# A nanobody against a bacterial coiled coil domain-containing protein

The target is a coiled coil domain-containing protein from Bacteria: MPLAKDEFLKKMKQQYEELNDRWNSERSNLQDKTRNMSTEARQKLEDEWEELGRLRKNMKEKIIDLEVAGENAWDEFKDGAENAWDDVRYGTEKAWQAFSEGFKKAISRFK

The starting nanobody, numbered sequentially along its chain: EVQLVESGGGLVQAGGSLRLSCVASGIISENAILAWYRQPPGNERDWVATILLDVTRYADSVKGRFTVSRDNAKNTLYLQMNSLEPEDTATYYCWDRGRKIWGQGTLVTVSS

The predicted pose of the binder on its target:
């Protein structure tokens, strides 16, 4: 049975909140633990962090776009909207895993 | 129970500006979806603007003139209204999507 718009929005927000908590937790670690890296290594991690920030913002934009869409749009496209959200979420999680692995490697080399 | 209270409405000349506030009586989640609606006299309530964190969306009729923002420390939602026109005359309401609660409304009258 397909979810109602309100229930799907709640699910999207919950999944975004999980990523956002991780983002906020790692933000200060990035700044503190990259101080002594080479300029090239630090810039690479900062570029990856900025890309994650853009993907995180894209999740927010999908949530607000669904919120402001009318009920007719939801009724017509709800299965497609769920698939599109799953694609956005999966891509963002894979980018997060790649960043986290690179960050761990960079920190261990400069301890 | 969380309540929303709008303020800042009043009488203003066409071309003028007003800033509306909506204060929550309790804590609003930082990722709450909050919105402004307006009800012109004798008409239905129309969507004006929505905010989620730092992303915003606007009705076509107000784009470029109105700005929605929030101050989480003050539990307050704002609507900055510039270049006001008589057609902007309405009672303005704030809305919390998650709690499905409305404020009481604040009247904005734009005279020509």

None of these binders has been made or tested, and all structures and binding effects are predictions.

## CDR2 and CDR1 against the target helices

The first candidate changes T to Q at position 50, L to D at position 52 and R to H at position 97. In the parent, here the starting design, T50 and L52 of CDR2 cover target I64, with T50 also touching V68 and L52 touching K60 and I63. R97 of CDR3 forms salt bridges with target D6 and E67. This variant will presumably bind far more weakly, and it cannot be placed reliably on the target. Burying a carboxylate among isoleucines and giving up a positive charge beside acids are both plausible costs.

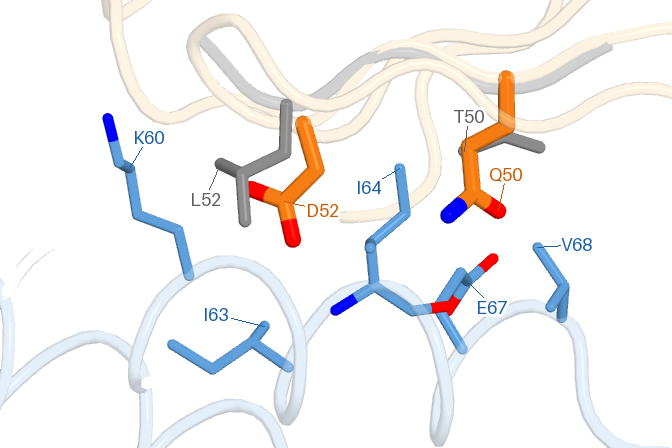
L to D at 52 and T to Q at 50 are overlaid on the parent's pose near K60, I63, I64 and V68, with old side chains gray, new ones orange and target residues blue. Dashes in these pictures mark polar contacts in a single prediction; the text counts only contacts that most of the models share.

The next candidate changes I to R at position 33, where the CDR1 isoleucine rests against target K13 and E67. In the model it behaves as a severely compromised binder, with no dependable pose. Arginine could in principle pair with E67, but its length and the nearby positive charge of K13 probably make it a poor fit.

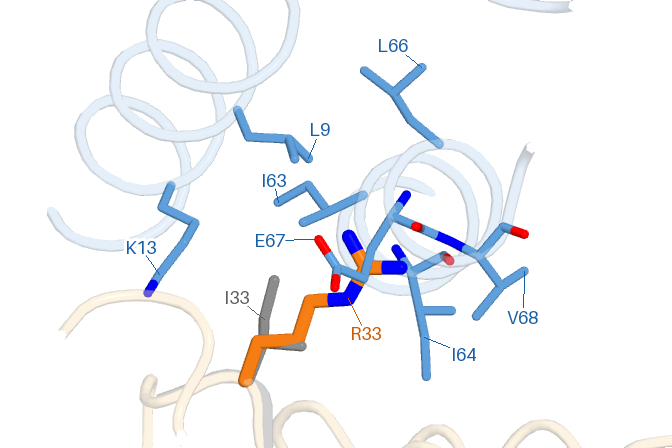
I to R at 33 is overlaid on the parent's pose near target K13, I63 and E67.

Another candidate combines I to T at position 33 with L to V at position 53, where the CDR2 leucine lies against target Y16 and K60. In silico, the pair should raise affinity, and it becomes the parent. T33 hydrogen-bonds to target K13 and E67, V53 touches only K60, and binder R57 gains a salt bridge to target E61. The hydrogen bonds are a tempting explanation, but this comparison alone cannot separate the two changes.

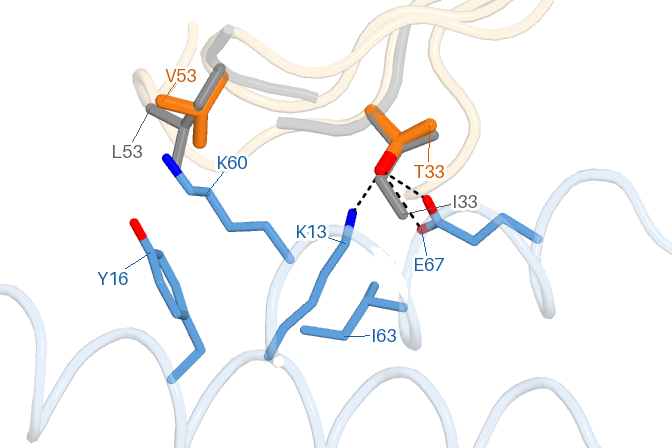
I to T at 33 and L to V at 53 are shown with target K13, Y16, K60 and E67.

Changing T back to I at position 33 removes the hydroxyl that bonds to target K13 and E67. Predicted binding goes up, and this design, the starting sequence with V53 alone, is the new parent. I33 again lies against both residues, and binder R97 no longer sits close to the like charge of target K5. Covering the hydrocarbon stems of K13 and E67 seems to be worth more than bonding to their tips. The earlier gain therefore traces to V53, although its contacts do not show why.

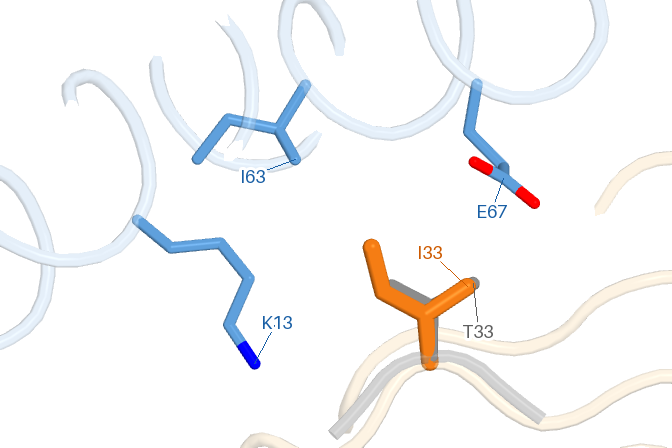
T to I at 33 is shown with target K13, I63 and E67.

The following candidate changes L to Y at position 52, where leucine now touches target K60 and I63. This probably leaves the binder holding the target about as tightly, so the parent stays. The ring also reaches target K13 and I64, and binder N31 gains a hydrogen bond to target E17, while R97 is again near K5. There is evidently room for an aromatic group, but more contact does not guarantee a gain.

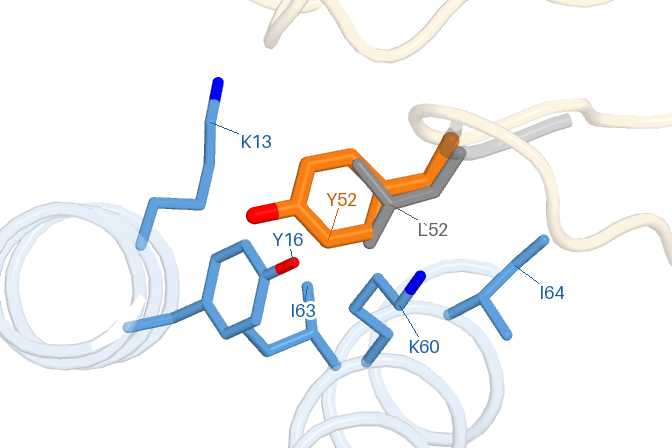
L to Y at 52 is shown with target K13, Y16, K60, I63 and I64.

## The charged edges and CDR3

One candidate changes L to P at position 52, R to Y at position 57 and R to D at position 97. L52 meets target K60 and I63, R57 in CDR2 pairs with E61 and D65 while lying across I64 and V68, and R97 pairs with D6 and E67. The variant will presumably bind much more weakly than the parent, and its placement is uncertain. Both arginines are lost, aspartate would face other acids, and proline may distort CDR2. Any of these could be responsible.

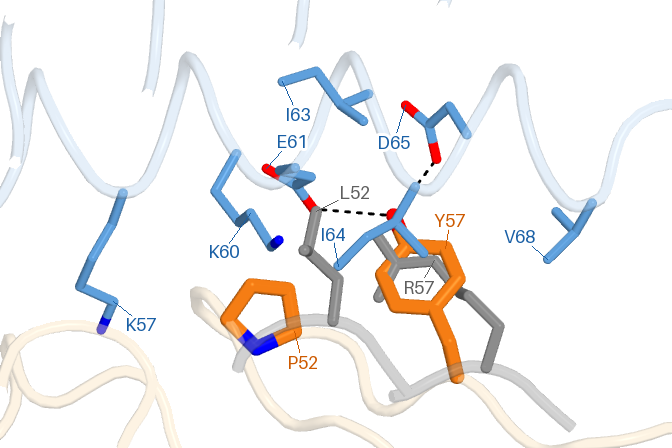
R to Y at 57 and L to P at 52 are shown with target K60, E61, I63, I64, D65 and V68.

Next comes G to N at position 98, a CDR3 residue with no lasting hold on the target. The modelled variant behaves as a binder equivalent to the parent and is not carried forward. N98 makes no persistent contact either, which suggests that the loop accepts this side chain without using it.

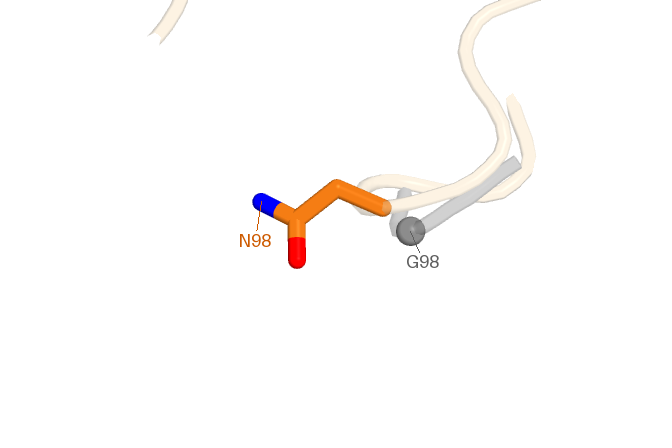
G to N at 98 is shown, with no target residue near enough to draw.

A further candidate changes R to T at position 57, replacing the side chain that spans target I64 and V68 and pairs with E61 and D65. In silico, this should lower affinity sharply, and no trustworthy pose emerges. Here the loss belongs to a single change. Arginine offers a long stem for the nonpolar patch and a positive tip for the neighbouring acids, and short, neutral threonine probably replaces neither.

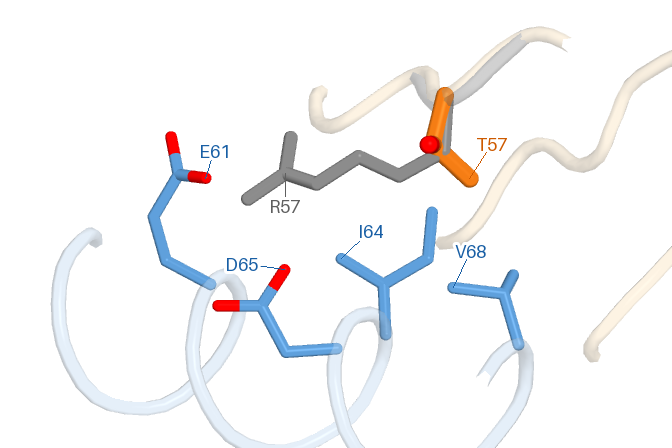
R to T at 57 is overlaid on the parent's pose near target E61, I64, D65 and V68.

The next candidate changes N to T at position 31, T to W at position 50 and K to R at position 100. N31 in CDR1 touches target E17 and bonds through its backbone to K13, T50 sits against I64 and V68, and K100 in CDR3 pairs with D6. Predicted binding is far down from the parent, without a well-defined complex. Since arginine preserves the charge at 100, crowding by tryptophan is a likelier cause, though it is not tested alone.

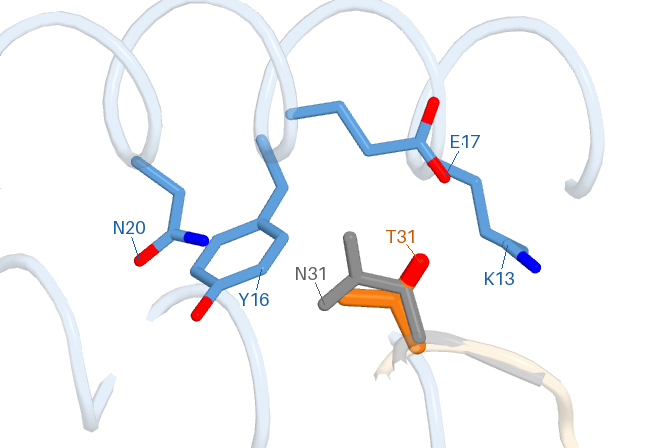
N to T at 31 is overlaid on the parent's pose near target K13, Y16, E17 and N20.

## The loop rims and nearby side chains

Another candidate changes A to S at position 32, V to L at position 53 and G to N at position 98. A32 in CDR1 only grazes target K13, V53 touches K60, and G98 has no regular partner. Probably, the combination leaves the binder holding the target far less tightly, and its pose is unresolved. N98 is neutral alone, and L53 undoes an earlier gain but allows a pose in the starting design. That casts some suspicion on S32, perhaps through the shape of CDR1, but the contacts do not settle it.

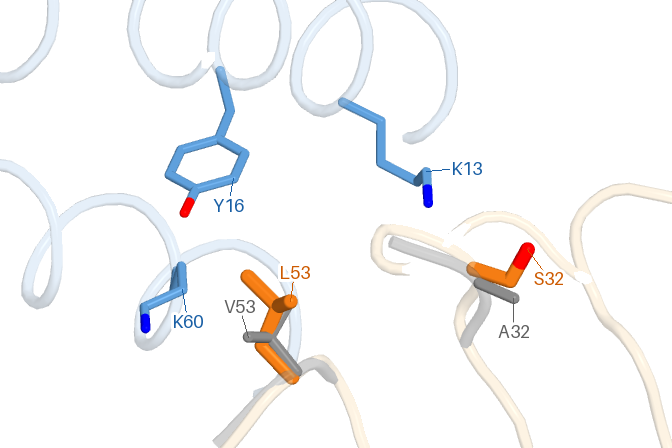
V to L at 53 and A to S at 32 are shown with target K13, Y16 and K60.

Within CDR2, a candidate changes L to M at position 52, D to A at position 54 and T to Y at position 56. L52 lies against target K60 and I63, D54 forms a salt bridge with K60, and T56 brushes I64. This variant will presumably bind far more weakly, and it finds no convincing placement. Losing the charge partner of K60 is a reasonable explanation, but the other two changes may contribute.

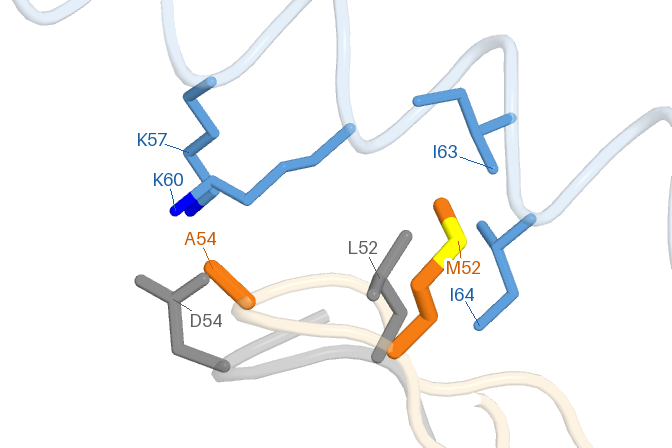
L to M at 52 and D to A at 54 are overlaid on the parent's pose near target K57, K60, I63 and I64.

The following candidate changes R to N at position 99, a CDR3 residue without a consistent target contact. It behaves in the model much like the parent, which is retained. N99 also stays clear of the target, while binder R57 loses its bridge to target E61 and R97 comes near K5. The charge at 99 appears dispensable, as does that particular bridge.

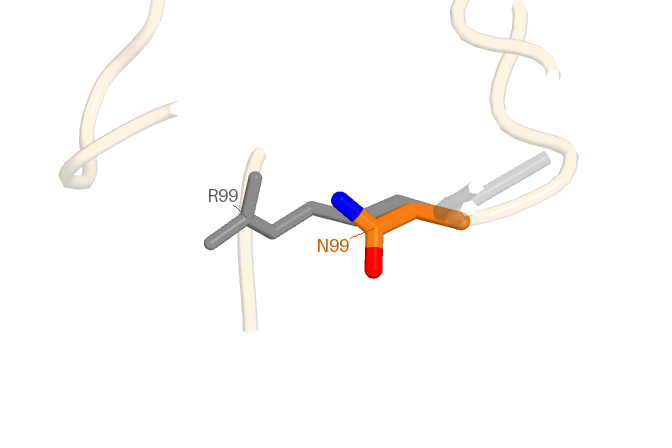
R to N at 99 is shown, with no target residue within drawing range.

Changing I to V at position 33 shortens the side chain against target K13 and E67 by one carbon. In silico, this should lower affinity greatly. V33 still touches both, but binder N31 loses its backbone bond to K13 and R57 its bridge to E61. Valine may be too short to fill the site as isoleucine does, and it lacks the hydrogen bonds with which similarly sized threonine may partly compensate.

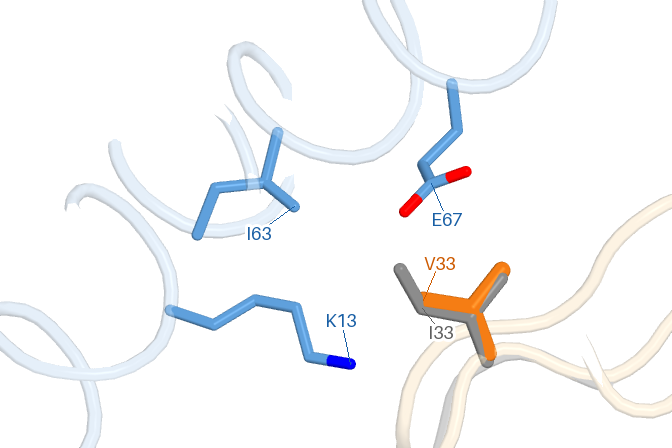
I to V at 33 is shown with target K13, I63 and E67.

The next candidate pairs L to Y at position 52, where leucine meets target K60 and I63, with G to N at position 98, which has no settled contact. Predicted binding is flat, and the parent stays. Y52 again extends to target K13 and I64, and N98 remains unengaged. The two changes seem as neutral together as apart.

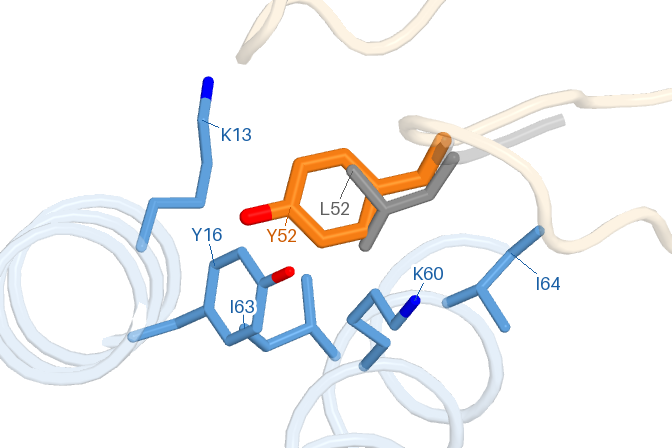
L to Y at 52 is shown with target K13, Y16, K60, I63 and I64.

## The nonpolar patch and its border with CDR1

One candidate changes T to L at position 50, facing target I64 and V68. Probably, this leaves the binder holding the target much less tightly, and no reliable pose is found. Leucine suits these neighbours chemically, so the likely problem is shape. Threonine is compact and branches near the backbone, whereas leucine carries its bulk farther out and may hold the surfaces apart.

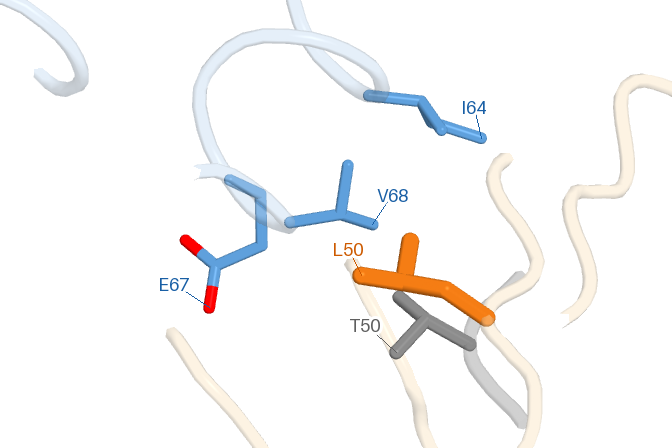
T to L at 50 is shown with target I64, E67 and V68.

Another changes T to S at position 50, V to I at position 55 and R to Y at position 97. T50 touches target I64 and V68, V55 in CDR2 nestles among K57, K60, E61 and I64, and R97 pairs with D6 and E67. The variant will presumably bind far more weakly, with its position on the target left uncertain. Serine may underfill its site, isoleucine may crowd its own, and tyrosine cannot form salt bridges. Their shares of the loss are unknown.

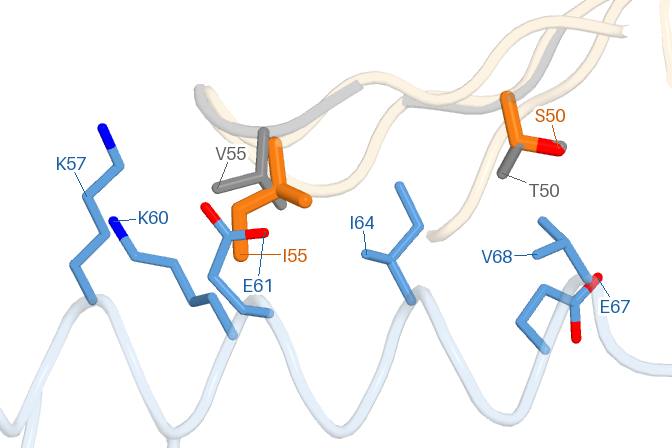
V to I at 55 and T to S at 50 are overlaid on the parent's pose near target K57, K60, E61, I64 and V68.

A further candidate changes N to F at position 31 and L to P at position 52. N31 contacts target K13 and E17, and L52 contacts K60 and I63. The computed variant behaves as a heavily compromised binder and settles into no credible pose. Phenylalanine brings a large nonpolar ring to a charged surface, while proline restricts the backbone and removes its hydrogen-bond donor. Either could be at fault.

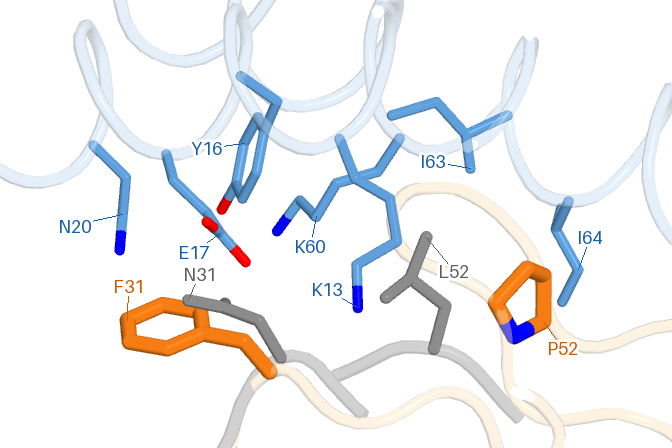
N to F at 31 and L to P at 52 are overlaid on the parent's pose near target K13, E17, K60 and I63.

The next candidate changes E to S at position 30, L to Y at position 52 and V to W at position 53. E30 in CDR1 skims target N20 and N24, L52 meets K60 and I63, and V53 meets K60. In silico, the combination should raise affinity, and it replaces the parent. S30 makes no lasting contact, Y52 adds target K13 and I64, and W53 lies against both Y16 and K60. Binder N31 now touches K13 and bonds to that residue's backbone instead of using its own, while R97 is near K5.

Because Y52 alone is neutral, the gain probably needs S30, W53 or both. A broad ring could cover target Y16 and the stem of K60 well, and removing an acid near target E17 might also help. Size alone does not explain position 53, since valine is favored over leucine.

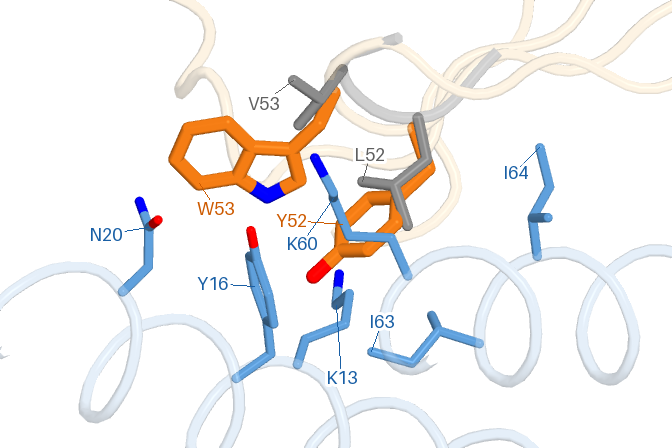
L to Y at 52 and V to W at 53 are shown with target K13, Y16, K60, I63 and I64.

## What the target asks of a binder

The best design overall carries S30, Y52 and W53. It is predicted to bind far better than the starting nanobody, with moderate confidence in the modelled interface.

Its sequence is: EVQLVESGGGLVQAGGSLRLSCVASGIISSNAILAWYRQPPGNERDWVATIYWDVTRYADSVKGRFTVSRDNAKNTLYLQMNSLEPEDTATYYCWDRGRKIWGQGTLVTVSS

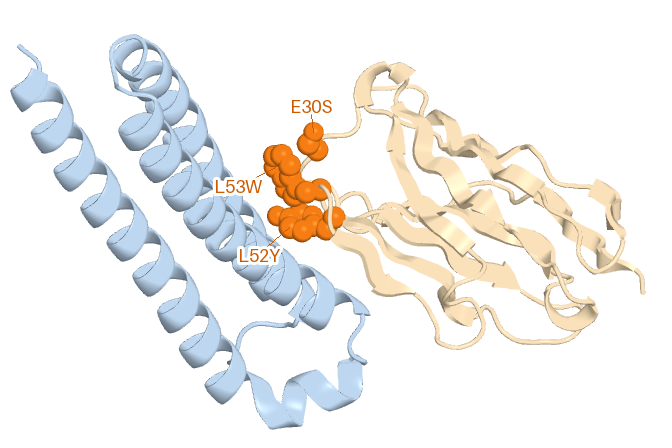
The final complex is shown with the target pale blue, the binder pale orange and the side chains that differ from the start as orange spheres.

The predictions favor a closely fitted cover over target I63, I64 and V68, supplied by binder T50, V55, framework W47 and leucine or tyrosine at 52. Isoleucine is preferred at binder position 33, against target K13 and E67, with N31 providing hydrogen bonds nearby. Aromatic bulk fits at 52 and 53, toward target K13, Y16 and K60.

Around this core, the favored designs keep complementary charges: binder R57 with target D65, D54 with K60, R97 with D6 and E67, and K100 with D6. Only R57 is tested by a single change. Binder positions 98 and 99 accept asparagine without predicted benefit.

The clearest things to avoid are arginine or valine at 33, leucine at 50 and threonine at 57. Other replacements at 50, proline or aspartate at 52, and loss of the charge at 54 or 97 also accompany large predicted losses, though only in combination with other changes.